The target is the ribonuclease VapC, or possibly one domain of it: MLKYMLDTCICIYTLKNRPQRVRKTFQFYHNQLCISTVTLMELIKGAEKSGNPKANMMVLEGFVARLAVLDFDSKAAVHAGQIIAELERSGLRIGAYDNQIAGHARSQGLIIVTNNVREFERVAGLRVENWVN

The starting design is a minibinder of 81 residues: MERALRRVLQEAFGGYPDEASALAPEILALARSGEVSEESLAQVFERQFGDDLPPSQSTTRFIFRRFLRHLLEVVRALARQ

The site is mostly helical. It includes the target's Met58, Glu61, Gly62, Ala65 and Arg66, and a neighboring strand carrying Val69. The binder meets it with its first and fourth helices and nearby loops. All structures and changes in binding here are computed, and none has been confirmed by measurement. Each variant is compared with the reference, the best design up to that point.

Which way does binding move with aspartate in place of Phe13 and lysine in place of Ile63? Phe13 rests on the target's Gly62 and Arg66, and Ile63 on its Leu40, Glu61 and Val64.

Result: Sharply downward, by prediction. No reliable pose emerges. Both changes put a charge where a nonpolar side chain was packed, and either could be costly.

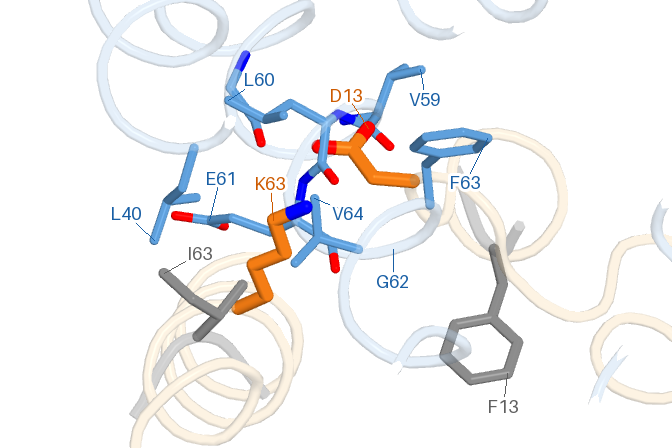
Lysine at binder position 63 and aspartate at 13, overlaid on the reference pose near target Leu40, Glu61 and Gly62, with old side chains gray, new ones orange and target residues blue. In every panel, a dashed line is a polar contact in that particular model; the text follows the consensus of the predictions, so the two can differ.

Does a variant with asparagine in place of Glu11 and arginine in place of Pro54 at least match the reference? Glu11 has a backbone hydrogen bond with the target's Arg18, and Pro54 lies against its Ala65.

Result: Yes, it is predicted to surpass it, and both changes are kept. Asn11 only grazes the target's Val59, and Arg54 its Asn31 and Ala65, so the contacts do not explain the gain.

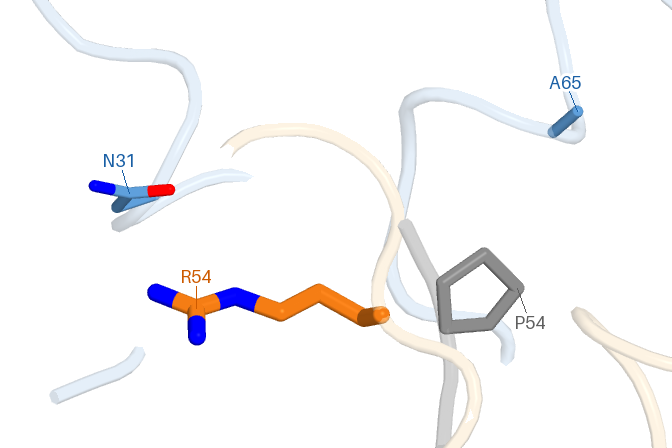
Arginine in place of binder Pro54, with target Asn31 and Ala65.

Should phenylalanine in place of both Gly14 and Ile63 be avoided? Gly14 skims the target's Gly62, Phe63 and Arg66, while Ile63 sits on its Leu40, Glu61 and Val64.

Result: As a pair, yes; predicted binding drops. The ring at 14 reaches the target's Thr14, Arg23, Phe26 and Phe63, and the ring at 63 keeps isoleucine's partners. However, binder Thr59 and Thr60 lose hydrogen bonds to target Asp71 and Val69, suggesting that added bulk shifts the fourth helix.

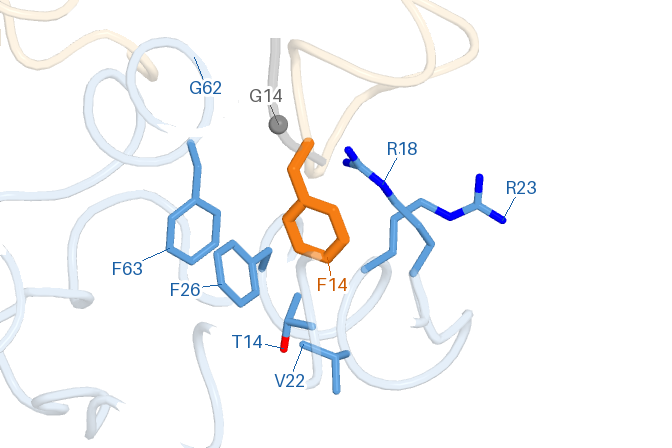
Phenylalanine in place of binder Gly14, with target Thr14, Arg23, Phe26 and Phe63.

Does binding go down with asparagine in place of the binder's Arg66 and tyrosine in place of His70? The arginine forms a salt bridge with the target's Glu61; the histidine hydrogen-bonds to that glutamate and leans on target Met58.

Result: Yes, steeply in the prediction, with no dependable pose. Asparagine is short and uncharged, and tyrosine is bulkier than histidine, so the hold on target Glu61 probably suffers.

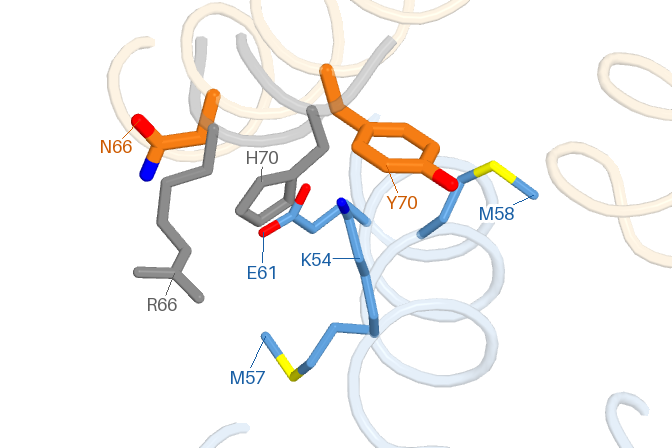
Tyrosine at binder position 70 and asparagine at 66, with target Met58 and Glu61.

Does the binder retain less affinity with aspartate in place of Asn11 and asparagine in place of Thr60? Asn11 brushes the target's Val59. Thr60 contacts its Ala65 and hydrogen-bonds to the backbone of its Leu67 and Val69.

Result: Yes, it is expected to retain less. Asp11 gains a salt bridge with target Arg18, but Asn60 merely rests on target Val69. The lost backbone bonds may outweigh the new charge pair.

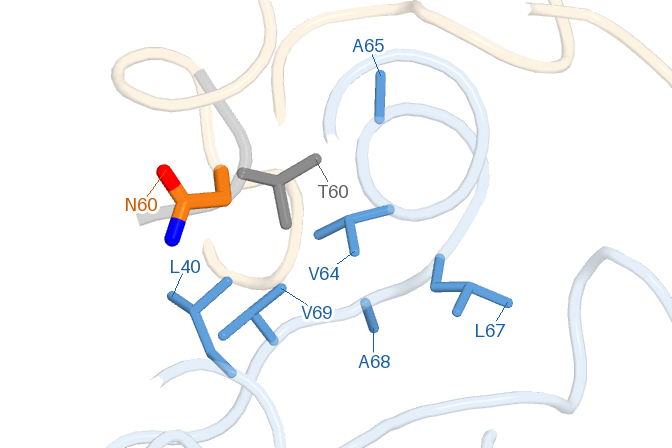
Asparagine in place of binder Thr60, with target Ala65, Leu67 and Val69.

Where does binding go with phenylalanine in place of both Gly14 and Leu41? Gly14 lightly touches the target's Gly62, Phe63 and Arg66; Leu41, in the third helix, has no lasting target contact.

Result: Upward, as computed, and both changes join the reference. Phe14 nestles among the target's Thr14, Leu15, Arg18, Val22, Val59 and Phe63, with a backbone hydrogen bond to its Arg66. Phe41 makes no steady contact. Filling this largely nonpolar pocket is the likely benefit, which would implicate position 63 in the earlier loss, though neither change is tested alone.

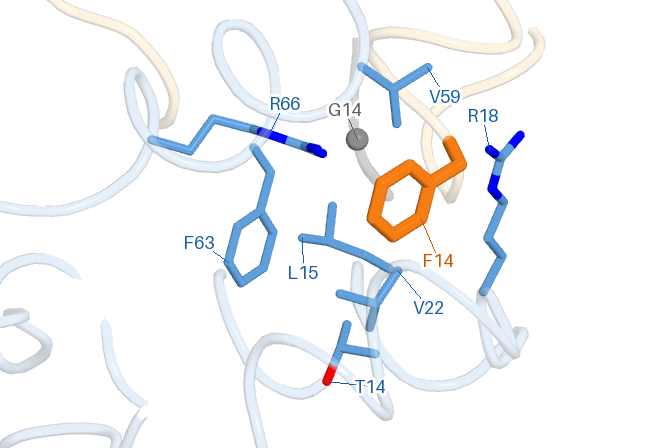
Phenylalanine in place of binder Gly14, the old binder overlaid on the new pose, with target Leu15, Val22, Val59 and Phe63.

Is a variant with glutamine in place of Ala12 and methionine in place of Phe14 at least as good as the reference? Ala12 lies close to the target's Met58, Val59 and Gly62, and Phe14 fills the pocket.

Result: No, it is predicted to fall far short, and its placement is uncertain. Glutamine may crowd a tight spot, and flexible methionine may fill the pocket less well than a ring.

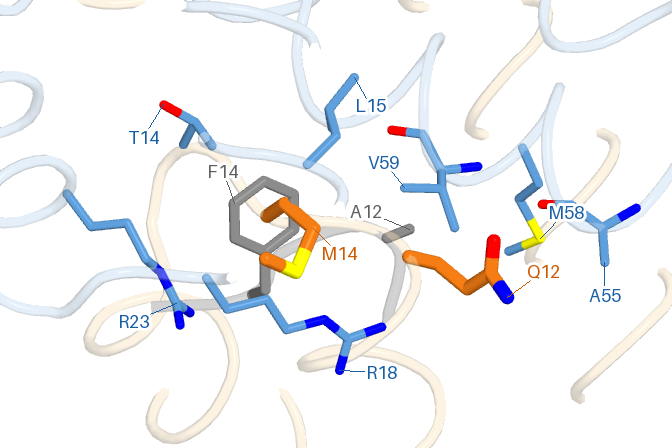
Methionine at binder position 14 and glutamine at 12, with target Leu15, Arg18, Met58 and Val59.

Is it best to avoid alanine in place of Phe14 with glutamate in place of Gly15? Phe14 occupies the pocket, while Gly15 grazes the target's Val22 and Arg23.

Result: Yes, modelled binding falls. Glu15 forms salt bridges with the target's Arg18 and Arg66, but Ala14 only brushes that Arg18. Charge pairs at the rim apparently cannot make up for an emptied pocket.

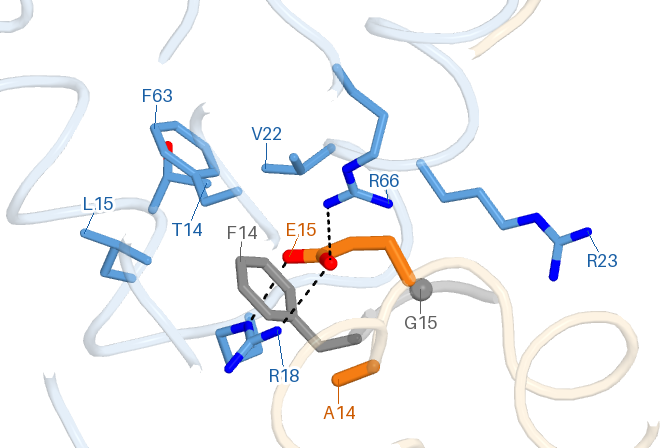
Alanine at binder position 14 and glutamate at 15, with target Arg18, Val22, Arg23 and Arg66.

Does binding weaken with histidine in place of Phe13 and tyrosine in place of Asp52? Phe13 covers the target's Gly62 and Arg66; Asp52 skims its Gln27, His30 and Arg66.

Result: Yes, the predicted decline is large. Tyr52 settles on target Arg66, but His13 hardly reaches its partners, and binder Phe14 loses part of its pocket. A smaller, more polar ring at 13 may support the loop poorly.

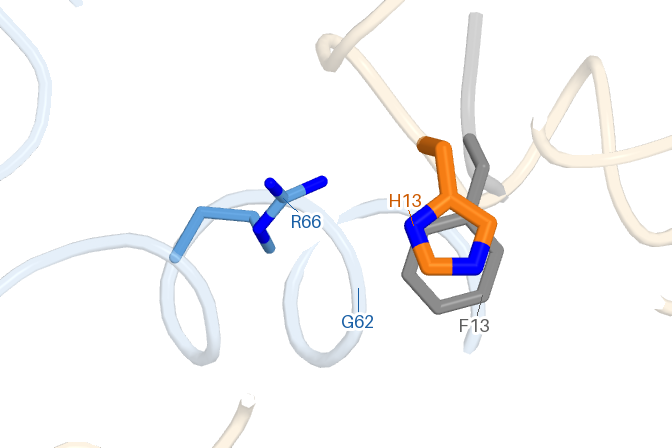
Histidine in place of binder Phe13, with target Gly62 and Arg66.

Is less affinity retained with leucine in place of Tyr16 and histidine in place of Leu71? Tyr16 lies against the target's Arg23 and Arg66, and Leu71 against its Met58.

Result: Yes, far less is predicted, and no trustworthy pose is found. Leucine lacks a flat ring to lay against arginines, and histidine is a polar partner for methionine; either could matter.

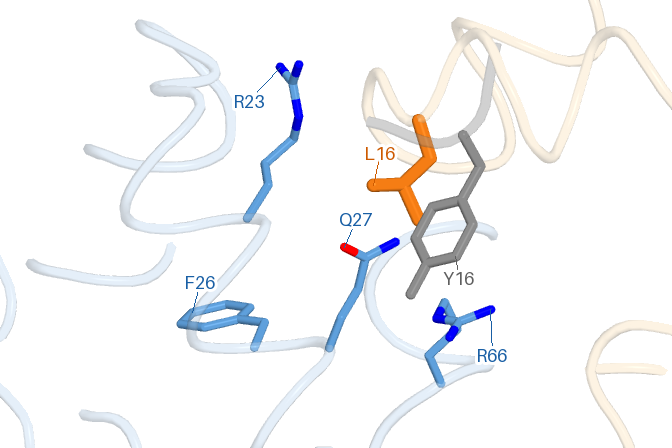
Leucine in place of binder Tyr16, with target Arg23 and Arg66.

In which direction does binding shift with methionine in place of Ala12 and alanine in place of Phe64? Ala12 sits near the target's Met58 and Gly62, and Phe64 presses on its Ala65.

Result: Far downward, in the model. Met12 just grazes target Gly62, Ala64 scarcely reaches target Ala65, and binder Phe14 loses its hold on target Val22 and Arg66. Crowding at 12 and a gap at 64 are both plausible causes.

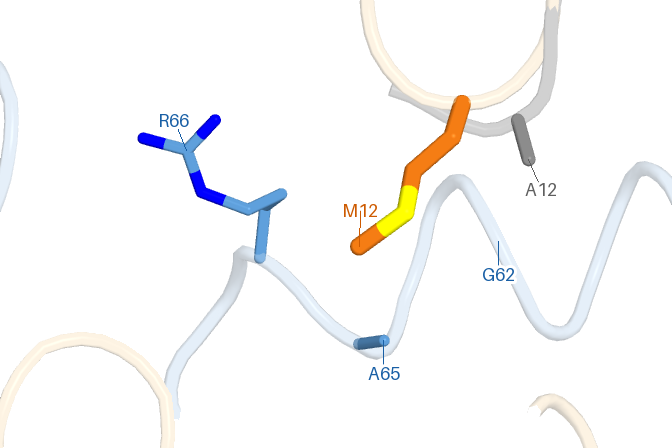
Methionine in place of binder Ala12, the old binder overlaid on the new pose, with target Gly62, Ala65 and Arg66.

Does a variant with lysine in place of Asp52 and asparagine in place of Gln57 measure up to the reference? Asp52 brushes the target's Gln27, His30 and Arg66, and Gln57 has no steady partner.

Result: Yes, it is predicted to do better, and both changes carry forward. Asn57 hydrogen-bonds to the backbone of target Val69, which may help secure the strand. Lys52 lies near the like-charged target Arg23, so its contacts suggest no benefit.

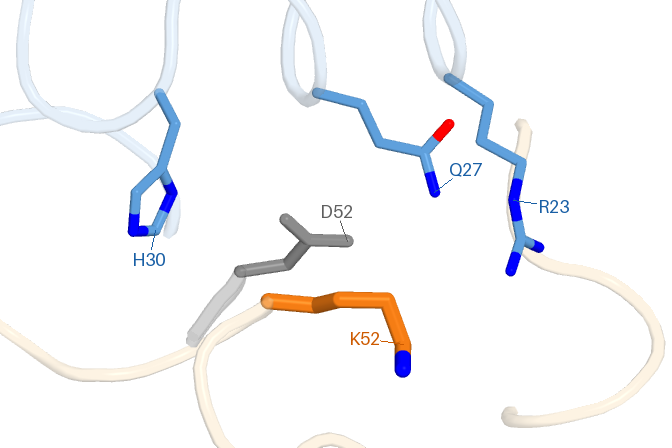
Lysine in place of binder Asp52, with target Arg23, Gln27 and His30.

Should one steer clear of asparagine in place of Gly15 with arginine in place of His70? Gly15 skims the target's Val22 and Arg23; His70 contacts its Met58 and hydrogen-bonds to its Glu61.

Result: Yes, computed binding drops sharply. Arg70 gains a salt bridge with target Glu61, and Asn15 contacts target Arg23 and Gln27. Yet binder Phe14 loses target Val22 and its backbone bond to target Arg66, hinting at a distorted loop.

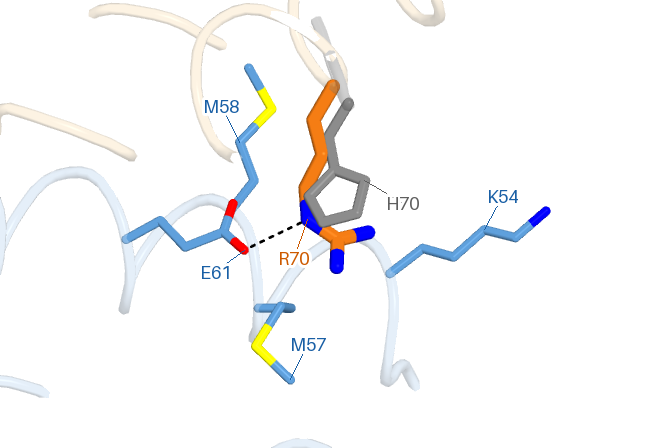
Arginine in place of binder His70, with target Met57, Met58 and Glu61.

Does binding decline with alanine in place of Thr60 and phenylalanine in place of Ile63? Thr60 touches the target's Ala65 and bonds to its Val69 backbone; Ile63 meets its Leu40, Glu61 and Val64.

Result: Yes, it is predicted to go down. The ring additionally reaches target Ile44, but alanine has no hydroxyl for the backbone bond. Binder Phe13, Phe14 and Tyr16 also shed contacts, so the binder may sit differently.

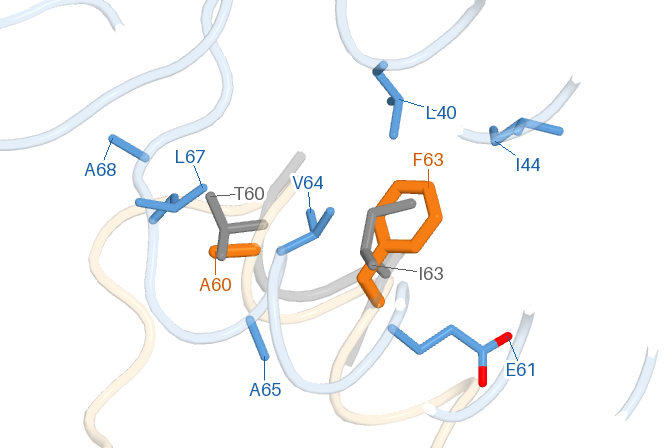
Phenylalanine at binder position 63 and alanine at 60, with target Leu40, Ile44, Val64 and Ala65.

Does the binder keep less affinity with asparagine in place of Gly15 and alanine in place of Thr60? Gly15 lies near the target's Val22 and Arg23, and Thr60 bonds to its Val69 backbone.

Result: Yes, less by prediction. Ala60 makes only glancing contacts. Asn15 reaches target Arg23 and Gln27, while binder Phe14 again slips from target Val22 and Arg66. Both changes may contribute.

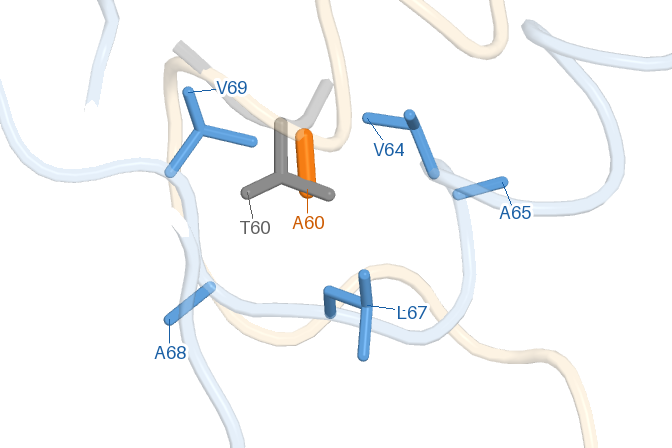
Alanine in place of binder Thr60, with target Ala65, Leu67 and Val69.

How does binding move with asparagine in place of Gly15 and glutamate in place of Ala77? Gly15 grazes the target's Val22 and Arg23, while Ala77 has no regular target contact.

Result: Downward, as modelled. Glu77 has no steady partner either. Asn15 makes the same contacts as before, and binder Phe14 loosens, as in every variant with this asparagine. Glycine probably permits the loop shape that seats the ring.

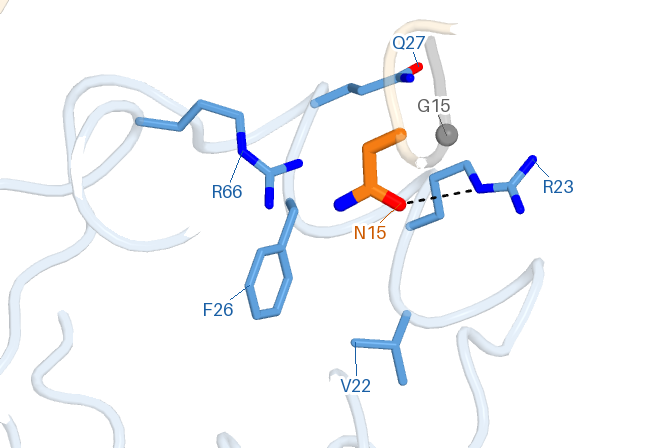
Asparagine in place of binder Gly15, with target Val22, Arg23 and Gln27.

The best design overall carries Asn11, Phe14, Phe41, Lys52, Arg54 and Asn57, and is predicted to bind far better than the start, with a confidently modelled interface: MERALRRVLQNAFFGYPDEASALAPEILALARSGEVSEESFAQVFERQFGDKLRPSNSTTRFIFRRFLRHLLEVVRALARQ

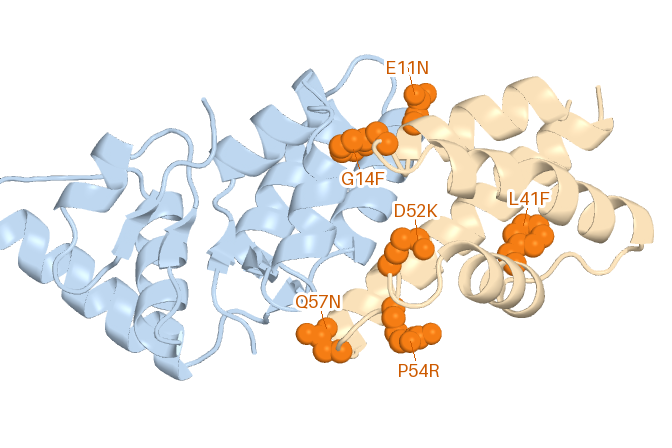
The whole final complex, with the target pale blue, the binder pale orange and side chains that differ from the start as orange spheres.

What does this target want from a binder? The predictions favor an aromatic loop: binder Phe14 in the pocket around target Leu15, Val22, Val59 and Phe63, flanked by Phe13 and Tyr16 against target Arg66, with small residues at 12 and 15. Along the target's strand, they favor short hydrogen-bonding side chains, with binder Asn57 and Thr60 reaching the Val69 backbone. On the fourth helix, they favor nonpolar Ile63, Phe64 and Leu71 for packing, and Arg66 and His70 to engage target Glu61.

They weigh against charged or polar replacements at the nonpolar contacts, a ring at binder position 63, and new salt bridges that come at the expense of pocket packing or backbone hydrogen bonds. Because every variant carries two changes, these preferences for single positions remain inferences.